The target is the bacterial secretion protein HlyD.

Target sequence: MNYKTLTLTLLLGLATHTNLQAEEMMHHEGHDMSQTGEMSEQAAMVMTKGVITRLDEGSGKVGIKHEAIENLKMPAMTMVFRVADPALLQDLKVGDAVRFHAENPAGKLTVTAIQPQ

Starting nanobody, numbered sequentially like the target: DVQLVESGGGLVQPGGSLRLSCAASGFTFRIIVMGWFRQAPGKEREFIGSISWRGGSTFYAVSEKGRFTISRDNSKNTLYLQMNSLRPEDTAVYYCAAWVYDPSDDATLYWGQGTLVTVSS

All structures and binding changes here are computed predictions, not observations.

## Variant 1

Q: Binder Asp105, in CDR3, only grazes target Lys61. Would you expect Asp105Gly to help this binder engage the target?

A: Yes, it is predicted to help, and this becomes the parent sequence. The binder shifts, but glycine still only grazes Lys61. That contact does not explain the gain; perhaps a more flexible loop settles better.

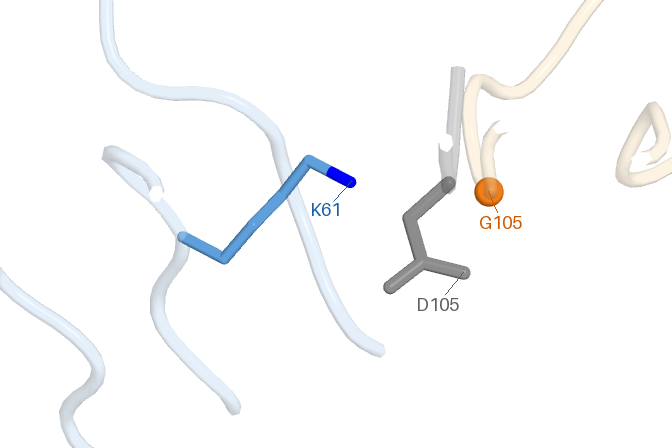
Asp105Gly beside target Lys61, with the old side chain gray, the new residue orange and the target blue. Throughout, dashed lines are the polar contacts of just the one model drawn; a bond that most other predictions lack is treated as absent in the text.

## Variant 2

Q: Binder Ile32, in CDR1, rests against target Met79, while Ser57 in CDR2 has no lasting contact. What's Ile32Leu/Ser57Asn likely to do to binding?

A: Diminish it, by prediction. Leu32 meets target Met77 and Asn57 hydrogen-bonds to target Ala76's backbone. However, the binder moves, and CDR3 loses salt bridges to target Lys61 and Lys108 and a backbone bond to target Leu109, probably outweighing the gains.

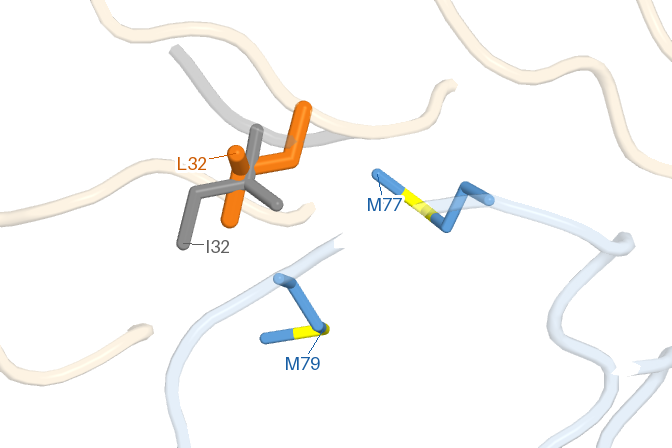
Ile32Leu with target Met77 and Met79.

## Variant 3

Q: In CDR3, Trp99 lies against target Met74, and the binder's Leu109 brushes target Asn104 and Gly107. So if I introduce Trp99Val/Leu109Lys, does binding go down?

A: No, predicted binding holds about steady, and the parent sequence stays. Val99 meets the target's Leu109, and Lys109 bonds backbone to backbone with Gly107. These may offset contacts lost with target Met77, Met79 and Arg82.

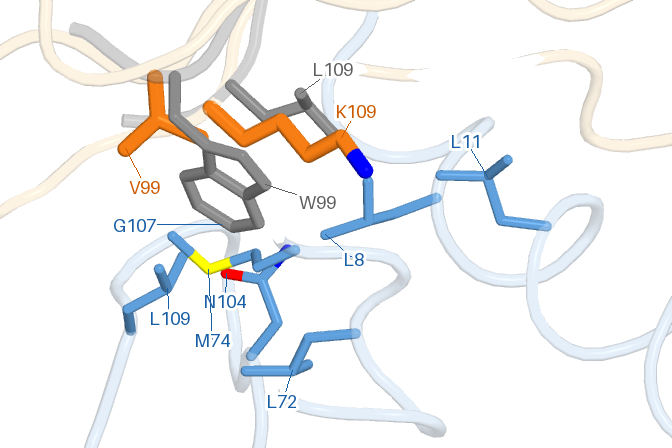
Trp99Val/Leu109Lys with target Met74, Asn104, Gly107 and Leu109.

## Variant 4

Q: Binder Asp106, in CDR3, forms salt bridges with target Lys61 and Arg82 and leans on target Lys108. Does Asp106Glu weaken or strengthen the association?

A: It greatly weakens the modelled association. Glu106 only skims Arg82 and Lys108, and other CDR3 contacts disappear. The charge is unchanged, so the longer side chain probably misplaces the carboxylate.

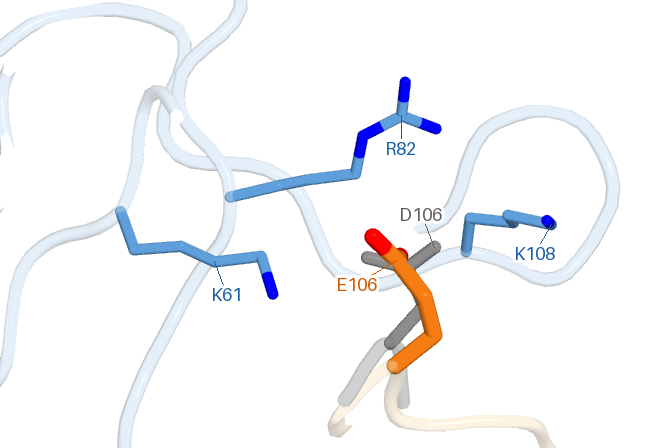
Asp106Glu with target Lys61, Arg82 and Lys108.

## Variant 5

Q: Binder Ile32 sits against target Met79. Does Ile32Glu bind less well than the parent sequence?

A: Yes, it is predicted to bind far less well. Glu32 still touches Met79, so contacts alone do not explain this. Placing a charge against a nonpolar surface is the likely cost.

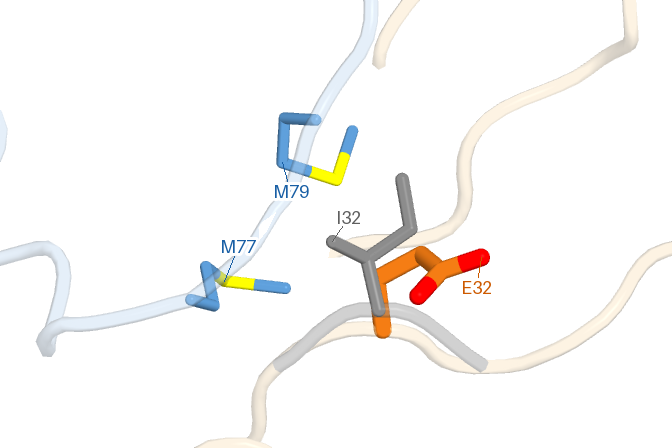
Ile32Glu with target Met77 and Met79.

## Variant 6

Q: In CDR3, Tyr101 covers target Met79 and hydrogen-bonds to target Val80's backbone, while Gly105 grazes target Lys61. Would you expect Tyr101Glu/Gly105Gln to help engagement?

A: No, it is expected to hinder it severely. Yet Glu101 keeps both contacts, and Gln105 hydrogen-bonds to target Arg54. Charge beside Met79 may again be costly, though neither change is tested alone.

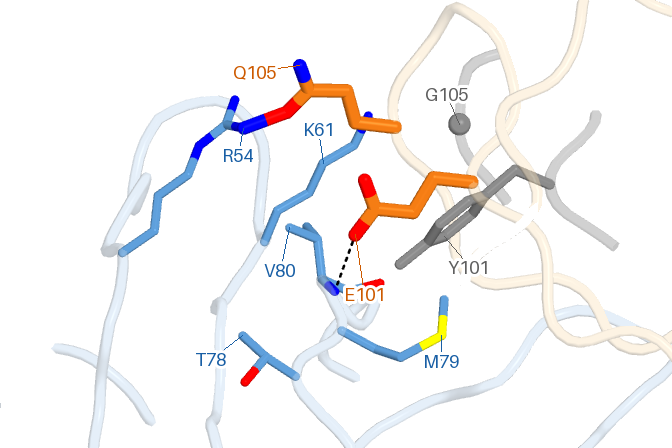
Tyr101Glu/Gly105Gln with target Arg54, Lys61, Met79 and Val80.

## Variant 7

Q: Binder Phe59, in CDR2, brushes target Pro75, and binder Trp99 contacts target Met74. What's Phe59Tyr/Trp99Leu likely to do to binding?

A: The prediction is diminished binding. Tyr59 spreads over target Ala68 and Lys73 through Pro75, and Leu99 keeps Met74. The accompanying shift may be responsible, since CDR3 loses packing against target Met79 and Lys108.

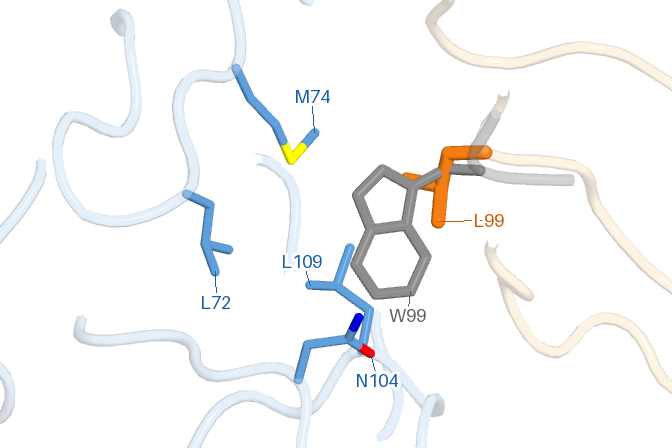
Trp99Leu with target Leu72, Met74, Asn104 and Leu109.

## Variant 8

Q: Binder Ser57 has no stable partner, and binder Gly105 just reaches target Lys61. So if I introduce Ser57Val/Gly105Gln, does binding go down?

A: Yes, predicted binding drops sharply. No reliable bound arrangement emerges, so contacts cannot say why. Both variants carrying Gln105 fare badly, which casts suspicion on it without isolating it.

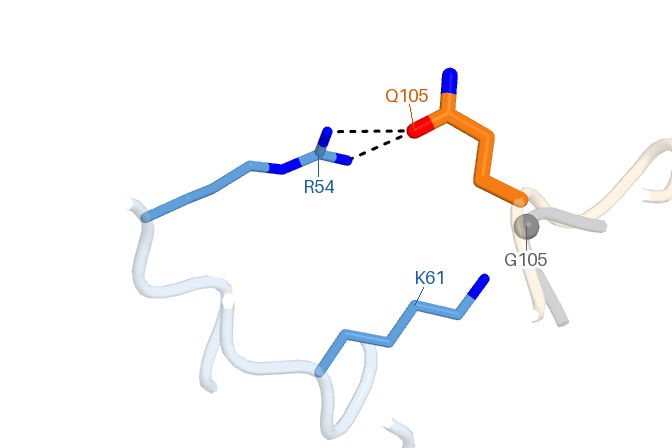
Gly105Gln with target Arg54 and Lys61.

## Variant 9

Q: Binder Ile32 touches target Met79, and binder Asp106 pairs with target Lys61 and Arg82. Does Ile32Val/Asp106Trp weaken or strengthen the association?

A: It weakens the computed association greatly, leaving the binder's placement uncertain. Tryptophan cannot make aspartate's salt bridges, a plausible cause, although Val32 may contribute.

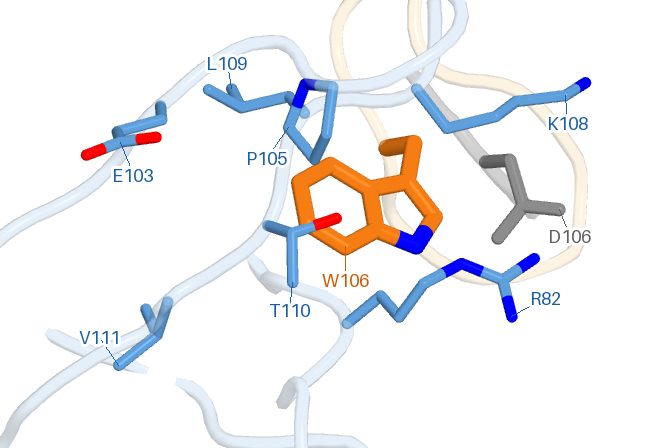
Asp106Trp, overlaid on the parent's pose, with target Arg82, Lys108 and Leu109.

## Variant 10

Q: Binder Gly105 skims target Lys61, next to binder Asp106 and its salt bridges. Does Gly105Ser/Asp106Glu bind less well than the parent sequence?

A: Yes, far less well in the prediction, with no trustworthy pose. Asp106Glu is already damaging alone, and serine evidently fails to rescue it.

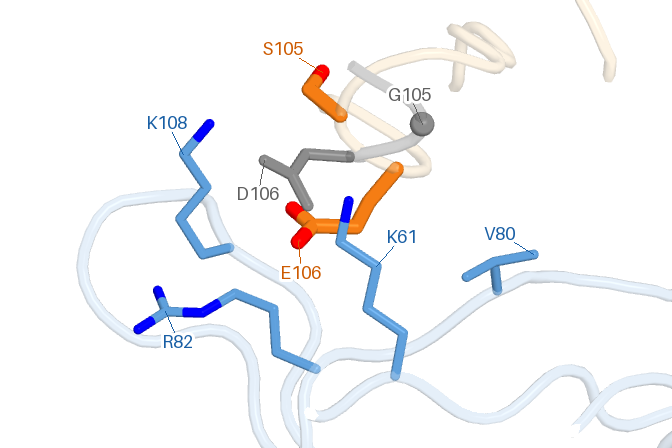
Gly105Ser/Asp106Glu with target Lys61, Val80, Arg82 and Lys108.

## Variant 11

Q: Ser50 in CDR2 rests on target Pro75, and Ser104 in CDR3 grazes target Lys61. Would you expect Ser50Met/Ser104Tyr to help engagement?

A: No, it is predicted to hinder it. Met50 keeps Pro75, and Tyr104's backbone hydrogen-bonds to Lys61, but binder Asp106 slips off target Lys108. Added bulk at either position may displace the binder.

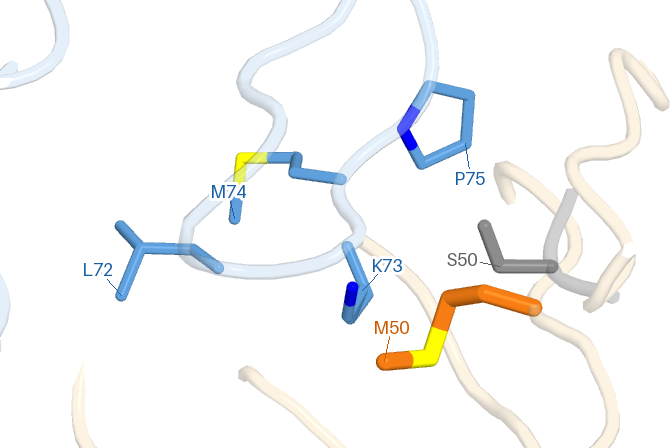
Ser50Met with target Leu72, Lys73, Met74 and Pro75.

## Variant 12

Q: Binder Asp106 bridges target Lys61 and Arg82 and touches Lys108. What's Asp106Tyr likely to do to binding?

A: It is expected to diminish it. Tyrosine lies against Arg82 and Lys108, but the salt bridges are gone. That packing may be why it suffers less than glutamate.

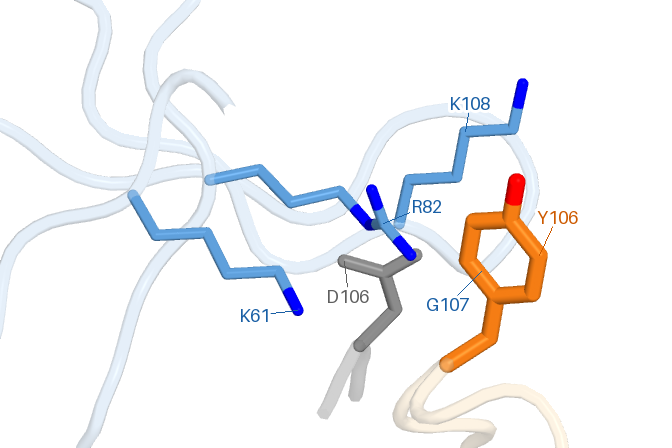
Asp106Tyr with target Lys61, Arg82 and Lys108.

## Variant 13

Q: Binder Ser57 lacks a steady partner, while binder Trp99 meets target Met74. So if I introduce Ser57Trp/Trp99Met, does binding go down?

A: Yes, modelled binding drops steeply. Trp57 scarcely reaches target Pro75 and Ala76, and Met99 moves to target Leu109. Binder Tyr101 loses target Met79 and Val80, and binder Asp102 loses target Lys108, suggesting that CDR3 is unseated.

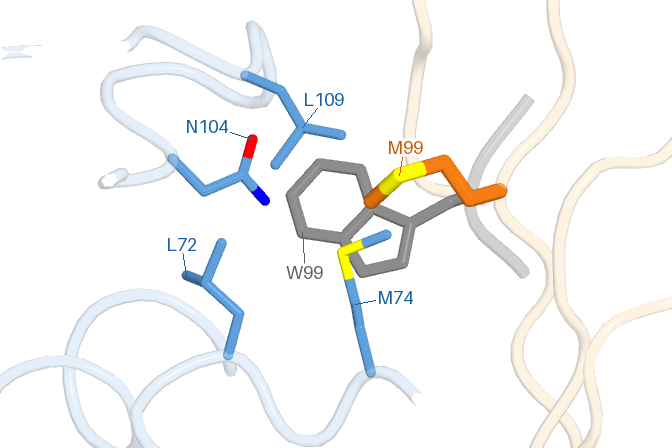
Trp99Met with target Leu72, Met74, Asn104 and Leu109.

## Variant 14

Q: Binder Ile32 leans on target Met79. Does Ile32Leu alone weaken or strengthen the association?

A: It weakens the predicted association. Leucine turns to target Met77, and binder Tyr101 also loses its packing against Met79. Since the two residues are isomers, branching seems to matter here.

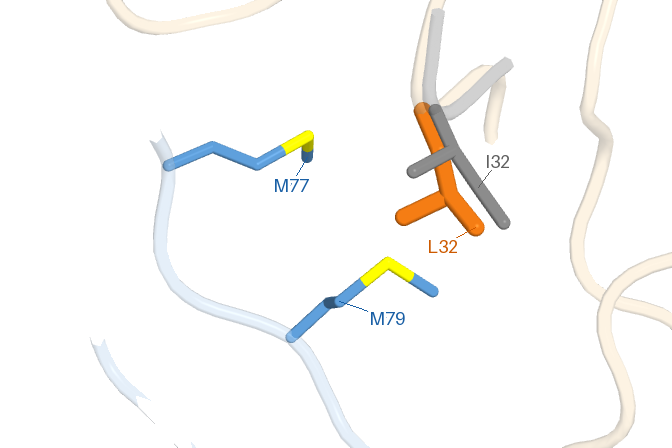
Ile32Leu with target Met77 and Met79.

## Variant 15

Q: In CDR3, Val100 has no consistent target contact, and Ser104 brushes target Lys61. Does Val100Ala/Ser104Asp bind less well than the parent sequence?

A: No, it is predicted to bind better and becomes the parent sequence. Ala100 grazes target Met79, and Asp104 lightly touches target Lys61 and Lys108. As the binder shifts, its Arg45 gains a backbone hydrogen bond to target Lys73, while its Ile32 leaves Met79. Negative charge near the lysines may help, but the changes cannot be credited separately.

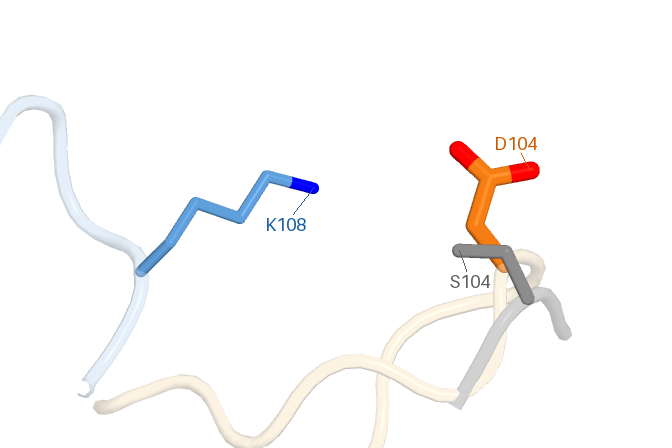
Ser104Asp with target Lys108.

## Variant 16

Q: Binder Thr108, in CDR3, lightly touches target Met79, Gly107 and Leu109. Would you expect Thr108Ile to help engagement?

A: No, it hinders computed engagement. Ile108 settles against target Lys108, while binder Phe47 and Ser50 move from target Pro75 to Lys73 and binder Arg45 loses its hydrogen bond. This rearrangement may cost more than the new packing returns.

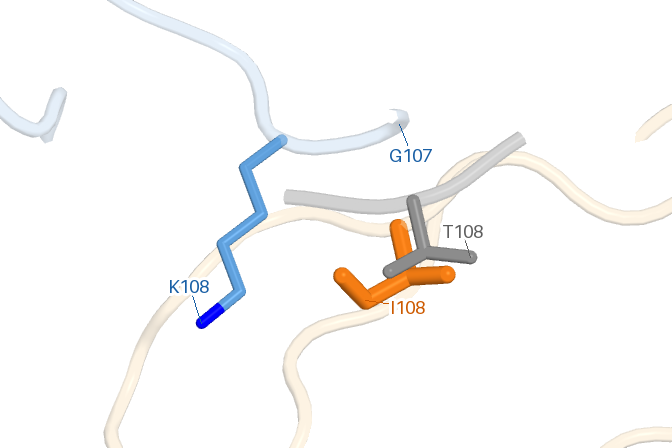
Thr108Ile with target Gly107 and Lys108, the parent overlaid on the new pose.

## Variant 17

Q: Binder Trp99 now contacts target Met74, Pro75, Met77 and Met79. Ala107, also in CDR3, nestles against target Met79 and Leu109, bonding backbone to backbone with the latter. What's Trp99Asp/Ala107Phe likely to do to binding?

A: Diminish it greatly, the prediction says, and no dependable pose remains. Aspartate probably suits the nonpolar patch poorly, and phenylalanine may crowd a snug site; either could be responsible.

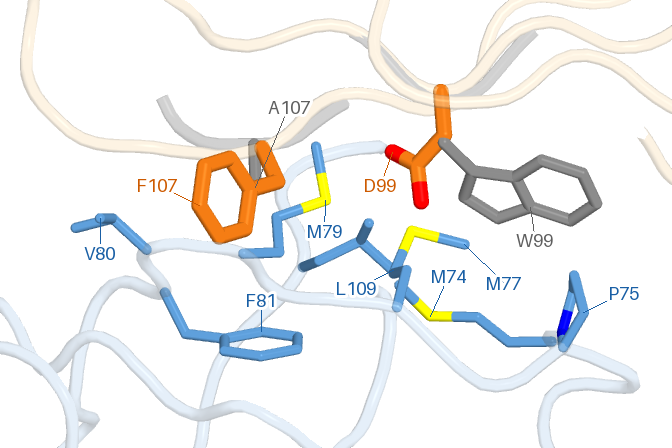
Trp99Asp/Ala107Phe, overlaid on the parent's pose, with target Met74, Pro75, Met77, Met79 and Leu109.

## What the target wants

The best design carries Val100Ala/Ser104Asp/Asp105Gly and is predicted to bind far better than the start, with a confidently modelled interface.

Final sequence: DVQLVESGGGLVQPGGSLRLSCAASGFTFRIIVMGWFRQAPGKEREFIGSISWRGGSTFYAVSEKGRFTISRDNSKNTLYLQMNSLRPEDTAVYYCAAWAYDPDGDATLYWGQGTLVTVSS

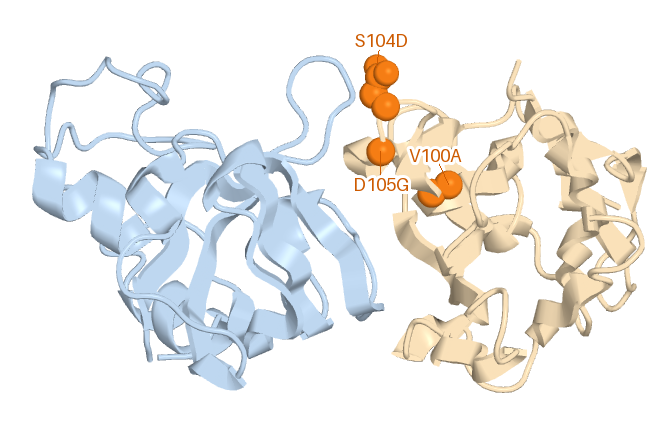
The final complex, with the target pale blue, the binder pale orange and the changed side chains as orange spheres.

The predictions favor nonpolar cover for the target's methionine-rich surface, supplied by binder Val33, Trp99, Tyr101 and a small Ala107. The last two also hydrogen-bond to the backbone of target Val80 and Leu109, respectively. Trp99 is not irreplaceable, since valine there breaks even alongside Leu109Lys. Nearby, binder Phe47, Ser50 and Phe59 surround target Pro75, while framework Phe37, Glu44 and Arg45 hold target Lys73.

Facing target Lys61, Arg82 and Lys108, the predictions favor short acidic side chains. In the final binder, Asp106 forms salt bridges with both lysines and rests against Arg82, Asp102 pairs with Lys108, and Asp104 lies close by. Placement matters, because binder position 105 does better with glycine than aspartate.

The predictions argue against lengthening or enlarging binder Asp106, replacing binder Ile32 with leucine, putting acids beside the target's methionines, and gaining contacts elsewhere at the expense of those CDR3 already makes.